# Single-residue variants of a minibinder against human FAM72A

Target, human protein FAM72A: MSTNICSFKDRCVSILCCKFCKQVLSSRGMKAVLLADTEIDLFSTDIPPTNAVDFTGRCYFTKICKCKLKDIACLKCGNIVGYHVIVPCSSCLLSCNNGHFWMFHSQAVYDINRLDSTGVNVLLWGNLPEIEESTDEDVLNISAEECIR

Starting binder: GIIEKIIEIIRKIRRKLKKITDKLFKRNDKLIEKEKKEGLSKKEKIEKRIILYIIRILIRLRIMLIRLGEMLAQ

Predicted complex (target, then binder):
Amino acid sequence: MSTNICSFKDRCVSILCCKFCKQVLSSRGMKAVLLADTEIDLFSTDIPPTNAVDFTGRCYFTKICKCKLKDIACLKCGNIVGYHVIVPCSSCLLSCNNGHFWMFHSQAVYDINRLDSTGVNVLLWGNLPEIEESTDEDVLNISAEECIR
Amino acid sequence: GIIEKIIEIIRKIRRKLKKITDKLFKRNDKLIEKEKKEGLSKKEKIEKRIILYIIRILIRLRIMLIRLGEMLAQ
Repeated sequence: MSTNICSFKDRCVSILCCKFCKQVLSSRGMKAVLLADTEIDLFSTDIPPTNAVDFTGRCYFTKICKCKLKDIACLKCGNIVGYHVIVPCSSCLLSCNNGHFWMFHSQAVYDINRLDSTGVNVLLWGNLPEIEESTDEDVLNISAEECIR
Repeated sequence: GIIEKIIEIIRKIRRKLKKITDKLFKRNDKLIEKEKKEGLSKKEKIEKRIILYIIRILIRLRIMLIRLGEMLAQ
């Protein structure tokens, strides 16, 4: 597996929407593929989309790598839209991936490209504001989702 | 080998399921737009429920086939 750290900062940022009810699920989406089968398209995000999704069902483990997963459902319509990697296995942590742990199925979710602040260019992941450790005056204003990496 | 042929068949089925699901979502999108503008008839409300039920089944089937292909490839 080759490592190409720079390829992720050049990825477009997407708004992710539920195909069933059109509810916005995340404004920080990235197109991805499943590592085990690159024909399978997914979307991923870094900040927990807990304002638009909730967990459903029981935790389960992948048979191949023993990652602990849990499905997520759209809060508006209740349909399953993806899953969260609760505990990644060590091999998945060490592999070259984008480091995102919130996944959306491309058959249940669609994307819209986001534009940058100028309105002219597609927003790229490398251009997103960096999430720093919160200052004391900002800690209560910043949710845990904004600080996730 | 035989395993590679099975994986290829699974991938073909997954692609067909995706195409069918996409067509059903297109119809559902039209029903959503109509509902916002003028409301839906009784037949159209029933059609929407049936379409969404079928989509949920097809998505779950496709997810099961993805996981089966992963197991066979490893």

No affinity was measured for these designs, and every structure and outcome below is a computed prediction.

## 1. R62Q

The R62Q swap in helix 2 was predicted to stabilize the complex greatly. Arg62 had formed a hydrogen bond with target Gln107, whereas the shorter, neutral glutamine only grazed it, and binder Asp22 lost its salt bridge to target Lys19. These losses did not explain the improvement. The mutant became the parent sequence.

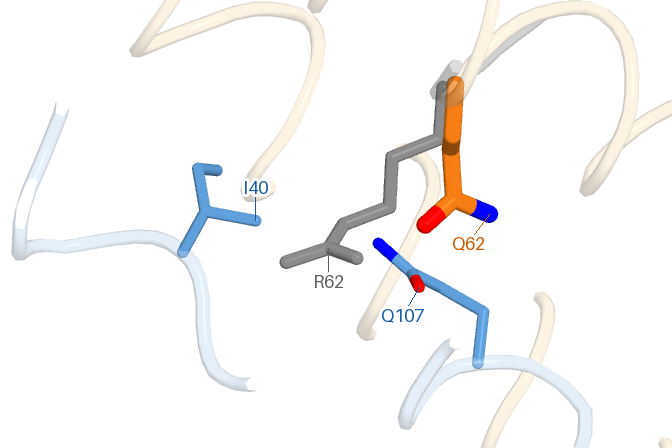
R62Q beside target Ile40 and Gln107, with the old side chain in gray, the new one in orange and target residues in blue. Throughout, dashed lines are the polar contacts of just the one model drawn; the text counts only contacts that most of the models share.

## 2. R11Y

In helix 1, R11Y was computed to be unfavorable and was dropped. Tyrosine lay against target Ala36 and Asp37 but gave up the arginine's salt bridge to Asp37. Binder Arg15 shifted its salt bridge from target Glu39 to Asp37, and binder Arg14 and Ile66 came away from target Ile40. Aromatic packing appeared a poor substitute for charge pairing at this acidic loop.

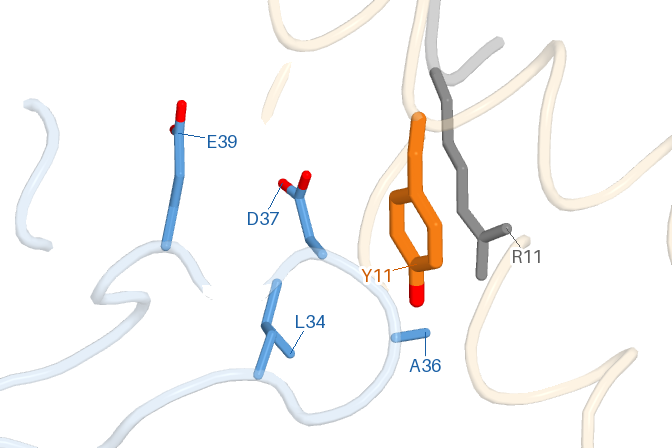
R11Y with target Leu34, Ala36, Asp37 and Glu39.

## 3. E70Y

E70Y, near the end of helix 2, was predicted to destabilize the complex. The ring kept the glutamate's contacts with target Leu34 and Ala36 and also reached Thr62 and Ile64. However, binder Arg11 lost its salt bridge to target Asp37, and binder Arg14 lost those to Asp37 and Glu39, which may have outweighed the added packing. The parent sequence was retained.

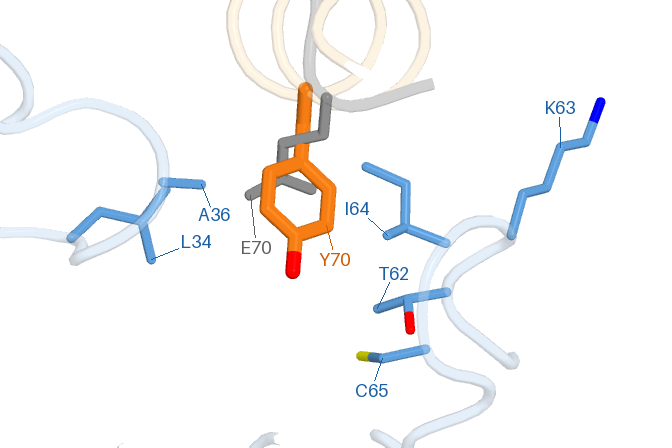
E70Y among target residues including Leu34, Ala36, Thr62 and Ile64.

## 4. R11K

The R11K mutant was computed to be unfavorable and was not kept. Lysine preserved the positive charge but only brushed target Asp37 and Glu39, losing the salt bridge to Asp37. Binder Arg14 also lost its bridge to Glu39. Together with R11Y, this suggested that the site depended on arginine's reach and its broad, hydrogen-bonding guanidinium group.

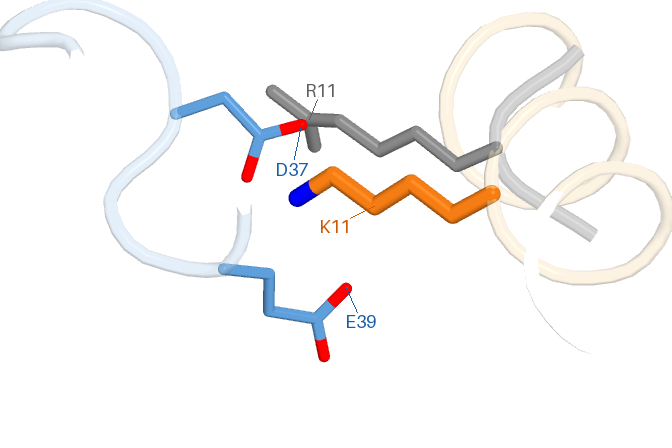
R11K with target Asp37 and Glu39.

## 5. N28F

Introducing N28F into helix 1 was predicted to destabilize the complex, so Asn28 stayed. The asparagine had made only marginal contact with target Phe20, and the new ring settled against it. Meanwhile, binder Ile59 lost contact with target Ala108, and binder Arg67 lost its hydrogen bond to target Tyr60. The extra bulk may have disturbed the fit elsewhere.

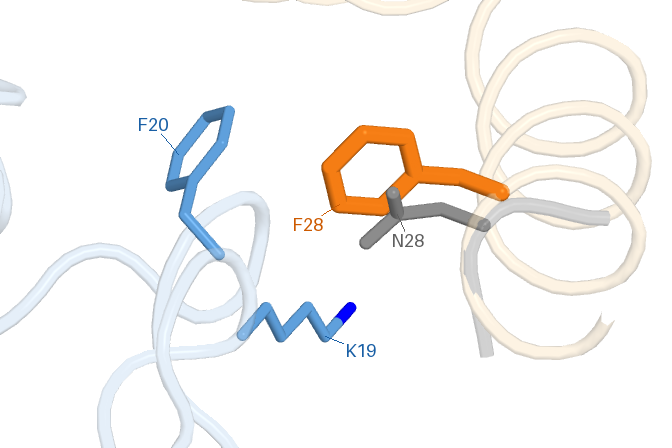
N28F beside target Lys19 and Phe20.

## 6. I59V

The helix 2 swap I59V was computed to be favorable and joined R62Q in the parent sequence. Isoleucine had touched target Phe20, Gln107 and Ala108, while valine, one carbon smaller, kept only Gln107 in this model. Binder Gln62 now rested against Gln107 too, and binder Arg67 gained a salt bridge to target Asp71. A smaller side chain plausibly let the helix seat better.

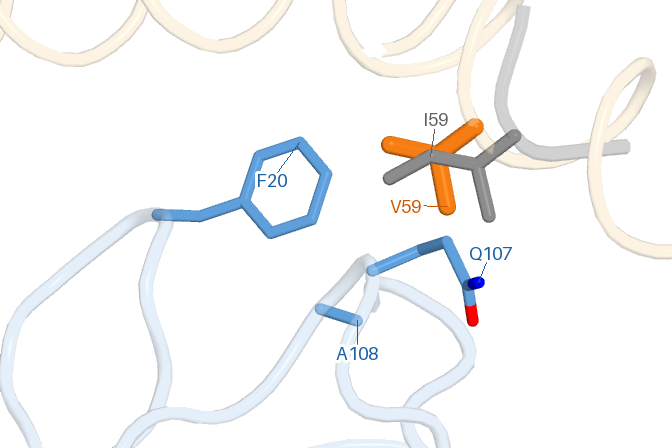
I59V with target Phe20, Gln107 and Ala108.

## 7. E70Y

On the parent sequence carrying Val59, E70Y was computed to be about neutral and was not adopted. Tyrosine kept target Ala36 and Ile64, left Leu34 and reached Thr62, Leu93 and Leu94. Hydrogen bonds from binder Asn28 to the target Phe20 backbone and from binder Arg56 to target Asn79 disappeared, perhaps offsetting the wider nonpolar contact.

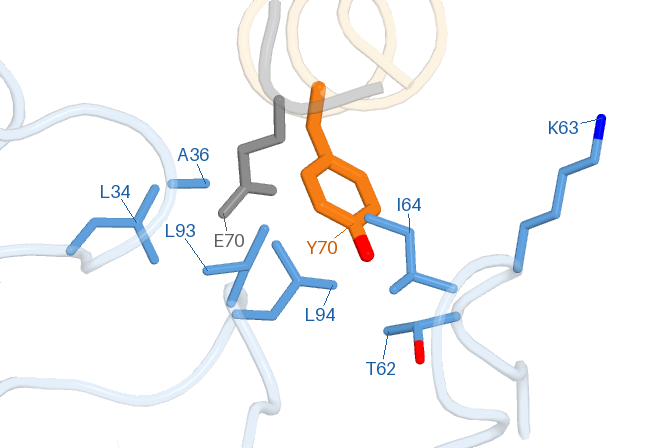
E70Y among target residues including Leu34, Ala36, Thr62, Ile64, Leu93 and Leu94.

## 8. M71Q

Predicted stability was essentially unchanged by M71Q, late in helix 2. Methionine had only skimmed target Lys63 and Ile64, whereas glutamine lay against Lys63, as did binder Gln74. Binder Asn28, Arg56 and Arg67 lost their hydrogen bonds to the target, so gains and losses may have balanced. Met71 was kept.

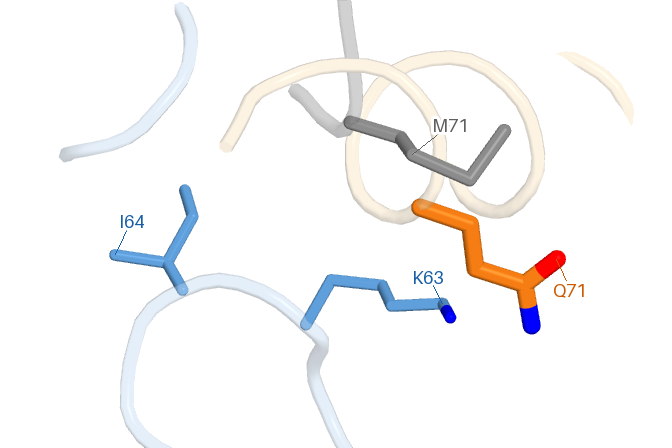
M71Q next to target Lys63 and Ile64.

## 9. I55A

I55A, in helix 2, was predicted to stabilize the complex and was carried forward. Isoleucine had pressed against target Phe20, which alanine scarcely reached. The neighboring binder Arg56 gave up its hydrogen bond to target Asn79 and lay against Phe20 instead. Removing bulk may have let this target ring fit more comfortably against the helix.

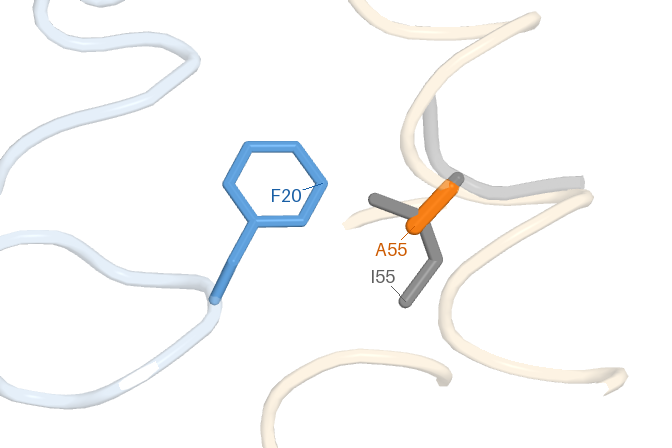
I55A beside target Phe20.

## 10. F25M

The helix 1 mutant F25M was computed to be unfavorable and was set aside. Methionine contacted target Lys19 and Phe20 just as phenylalanine had, although binder Arg56 came away from Phe20. A flexible chain probably supported this target loop less well than a flat, rigid aromatic ring.

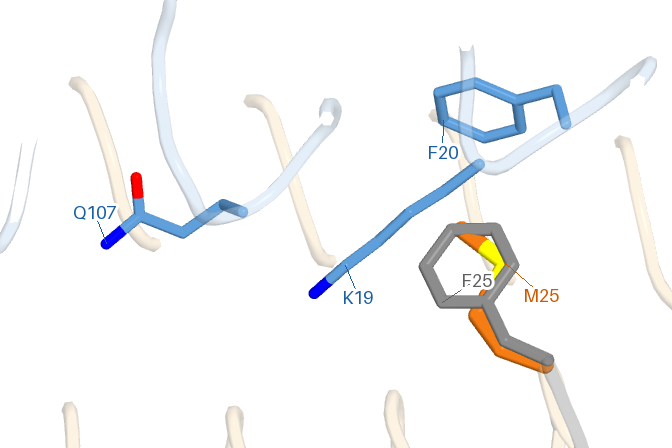
F25M with target Lys19, Phe20 and Gln107.

## 11. E70Y

With Ala55 in the parent sequence, E70Y was predicted to leave stability about the same. The glutamate's contact with target Leu34 gave way to tyrosine contacts with Ala36, Ile64 and Arg149. Binder Arg14 lost its salt bridge to target Glu39, and binder Arg67 no longer rested on target Tyr60. Broader local contact again came with losses elsewhere, and Glu70 remained.

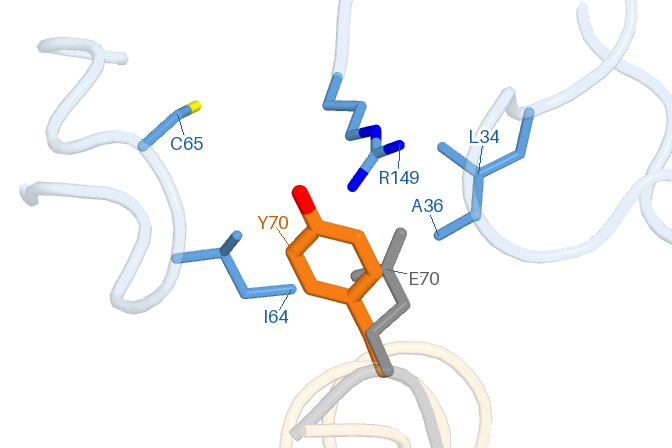
E70Y with target Leu34, Ala36, Ile64, Cys65 and Arg149.

## 12. L61I

The L61I swap was computed to be roughly neutral and was not retained. Neither leucine nor its isomer made steady contact with the target from this helix 2 position, consistent with the lack of effect. Elsewhere, binder Arg14 lost its salt bridge to target Asp37, and binder Arg56 traded target Phe20 for a hydrogen bond to Asn79.

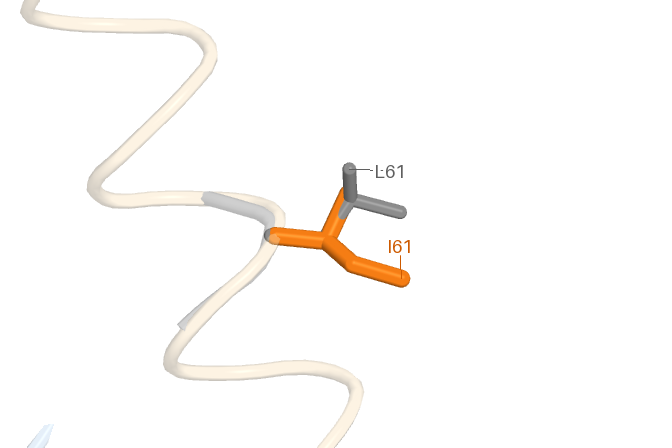
L61I, with no target residue near enough to be drawn.

## 13. R15K

R15K, in helix 1, made no appreciable difference to predicted stability, and the parent sequence stood. Lysine preserved the arginine's salt bridge to target Glu39, although binder Arg14 lost its own bridge to that residue. Unlike position 11, this site seemed adequately served by either positive side chain.

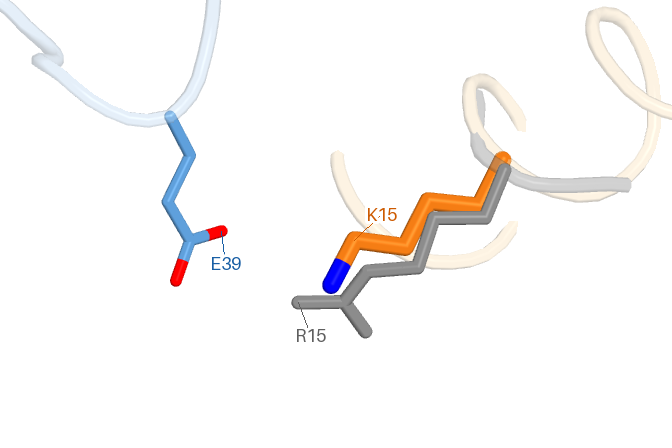
R15K beside target Glu39.

## 14. F25Q

The F25Q mutant was predicted to destabilize the complex severely and was discarded. Glutamine still touched target Lys19 but lost Phe20, as did binder Arg56. Packing of binder Arg67 against target Tyr60 and binder Glu70 against target Leu34 also vanished. The order of phenylalanine, then methionine, then glutamine suggested that target Phe20 needed a hydrophobic partner here, preferably an aromatic one.

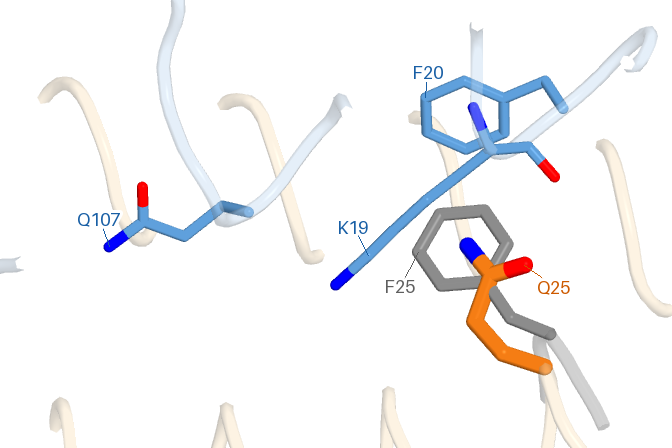
F25Q with target Lys19, Phe20 and Gln107.

## 15. I63R

In helix 2, I63R was computed to be unfavorable, and Ile63 was retained. Arginine kept the isoleucine's packing against target His105, adding a hydrogen bond to it and a salt bridge to target Asp71. However, binder Arg67 lost its hydrogen bond to target Tyr60 and binder Arg14 its bridge to target Glu39. Binder Val59 also left target Phe20, which it touched in the parent sequence. Burying a long, charged side chain against these target strands may have cost more than the new bonds repaid.

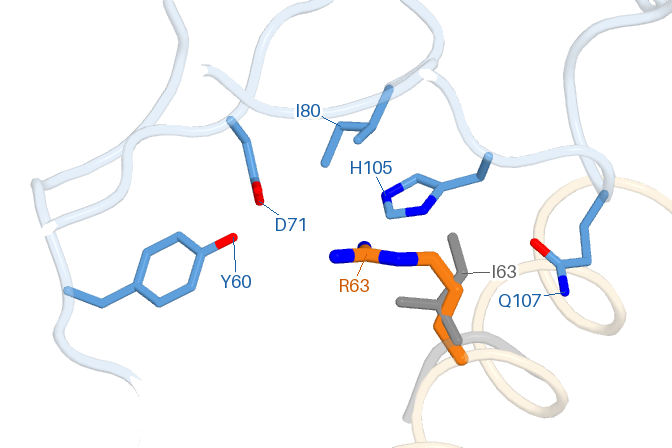
I63R with target Tyr60, Asp71, Ile80, His105 and Gln107.

## 16. L52S

The computed effect of L52S, in helix 2, was about neutral, and the swap was not adopted. Leucine had rested on target Phe20, which the small, polar serine hardly touched. Binder Arg56 gained a hydrogen bond to target Asn79, and binder Arg60 met target Ile80. The leucine contact therefore appeared dispensable or readily compensated.

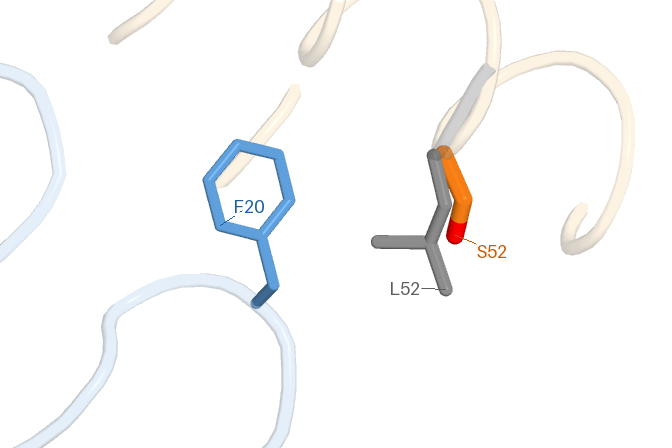
L52S beside target Phe20.

## 17. R56F

R56F, also in helix 2, was predicted to destabilize the complex and was not kept. Arginine had lain along target Phe20 and Asn79, but phenylalanine made only glancing contact with either, and binder Gln74 lost target Ile64. A long, flexible chain with a polar tip probably suited this mixed aromatic and polar surface better than a rigid ring.

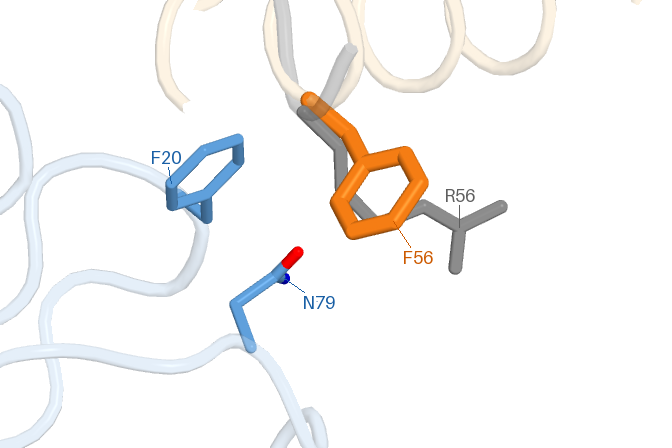
R56F with target Phe20 and Asn79.

## Final design and target preferences

The best design combined I55A, I59V and R62Q and was predicted to form a far more stable complex than the starting binder.

Final binder: GIIEKIIEIIRKIRRKLKKITDKLFKRNDKLIEKEKKEGLSKKEKIEKRIILYIARILVRLQIMLIRLGEMLAQ

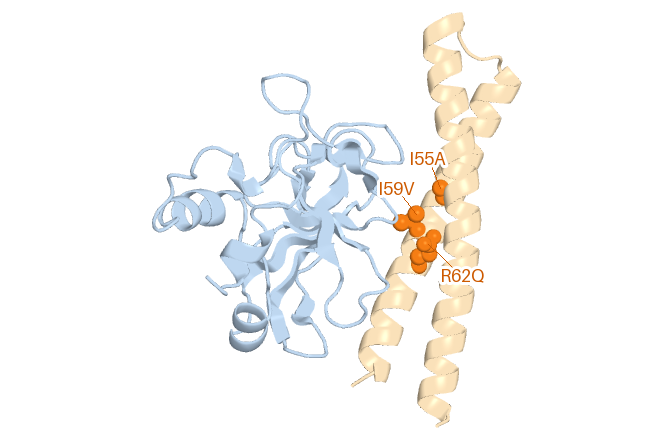
The final complex, with the target in pale blue, the binder in pale orange and side chains that differ from the start as orange spheres.

On binder helix 1, the predictions favored positive residues at 11, 14 and 15 facing target Asp37 and Glu39. Arginine was preferred at 11, while lysine sufficed at 15. They also favored binder Phe25 against target Lys19 and Phe20, where a polar replacement was the most damaging swap. Nearby, binder Asn28 bonded to the target Phe20 backbone, and binder Asp29 paired with target Lys22.

On helix 2, the predictions favored modest size: alanine at 55, valine at 59 and neutral glutamine at 62, facing target Phe20 and Gln107. They preferred flexible Arg56 beside target Phe20 and Asn79, and nonpolar Ile63 against target His105. Binder Arg67 engaged target Tyr60 and Asp71, although, like Arg14 and Asp29, it was never varied.

The predictions argued against aromatic replacements at binder positions 11, 28 and 56 and against arginine at 63. They showed no benefit from tyrosine at 70 or from the swaps at 52, 61 and 71. Overall, they favored preserving the arginine cluster and Phe25 while trimming bulk at 55, 59 and 62, over enlarging side chains to reach more of the target.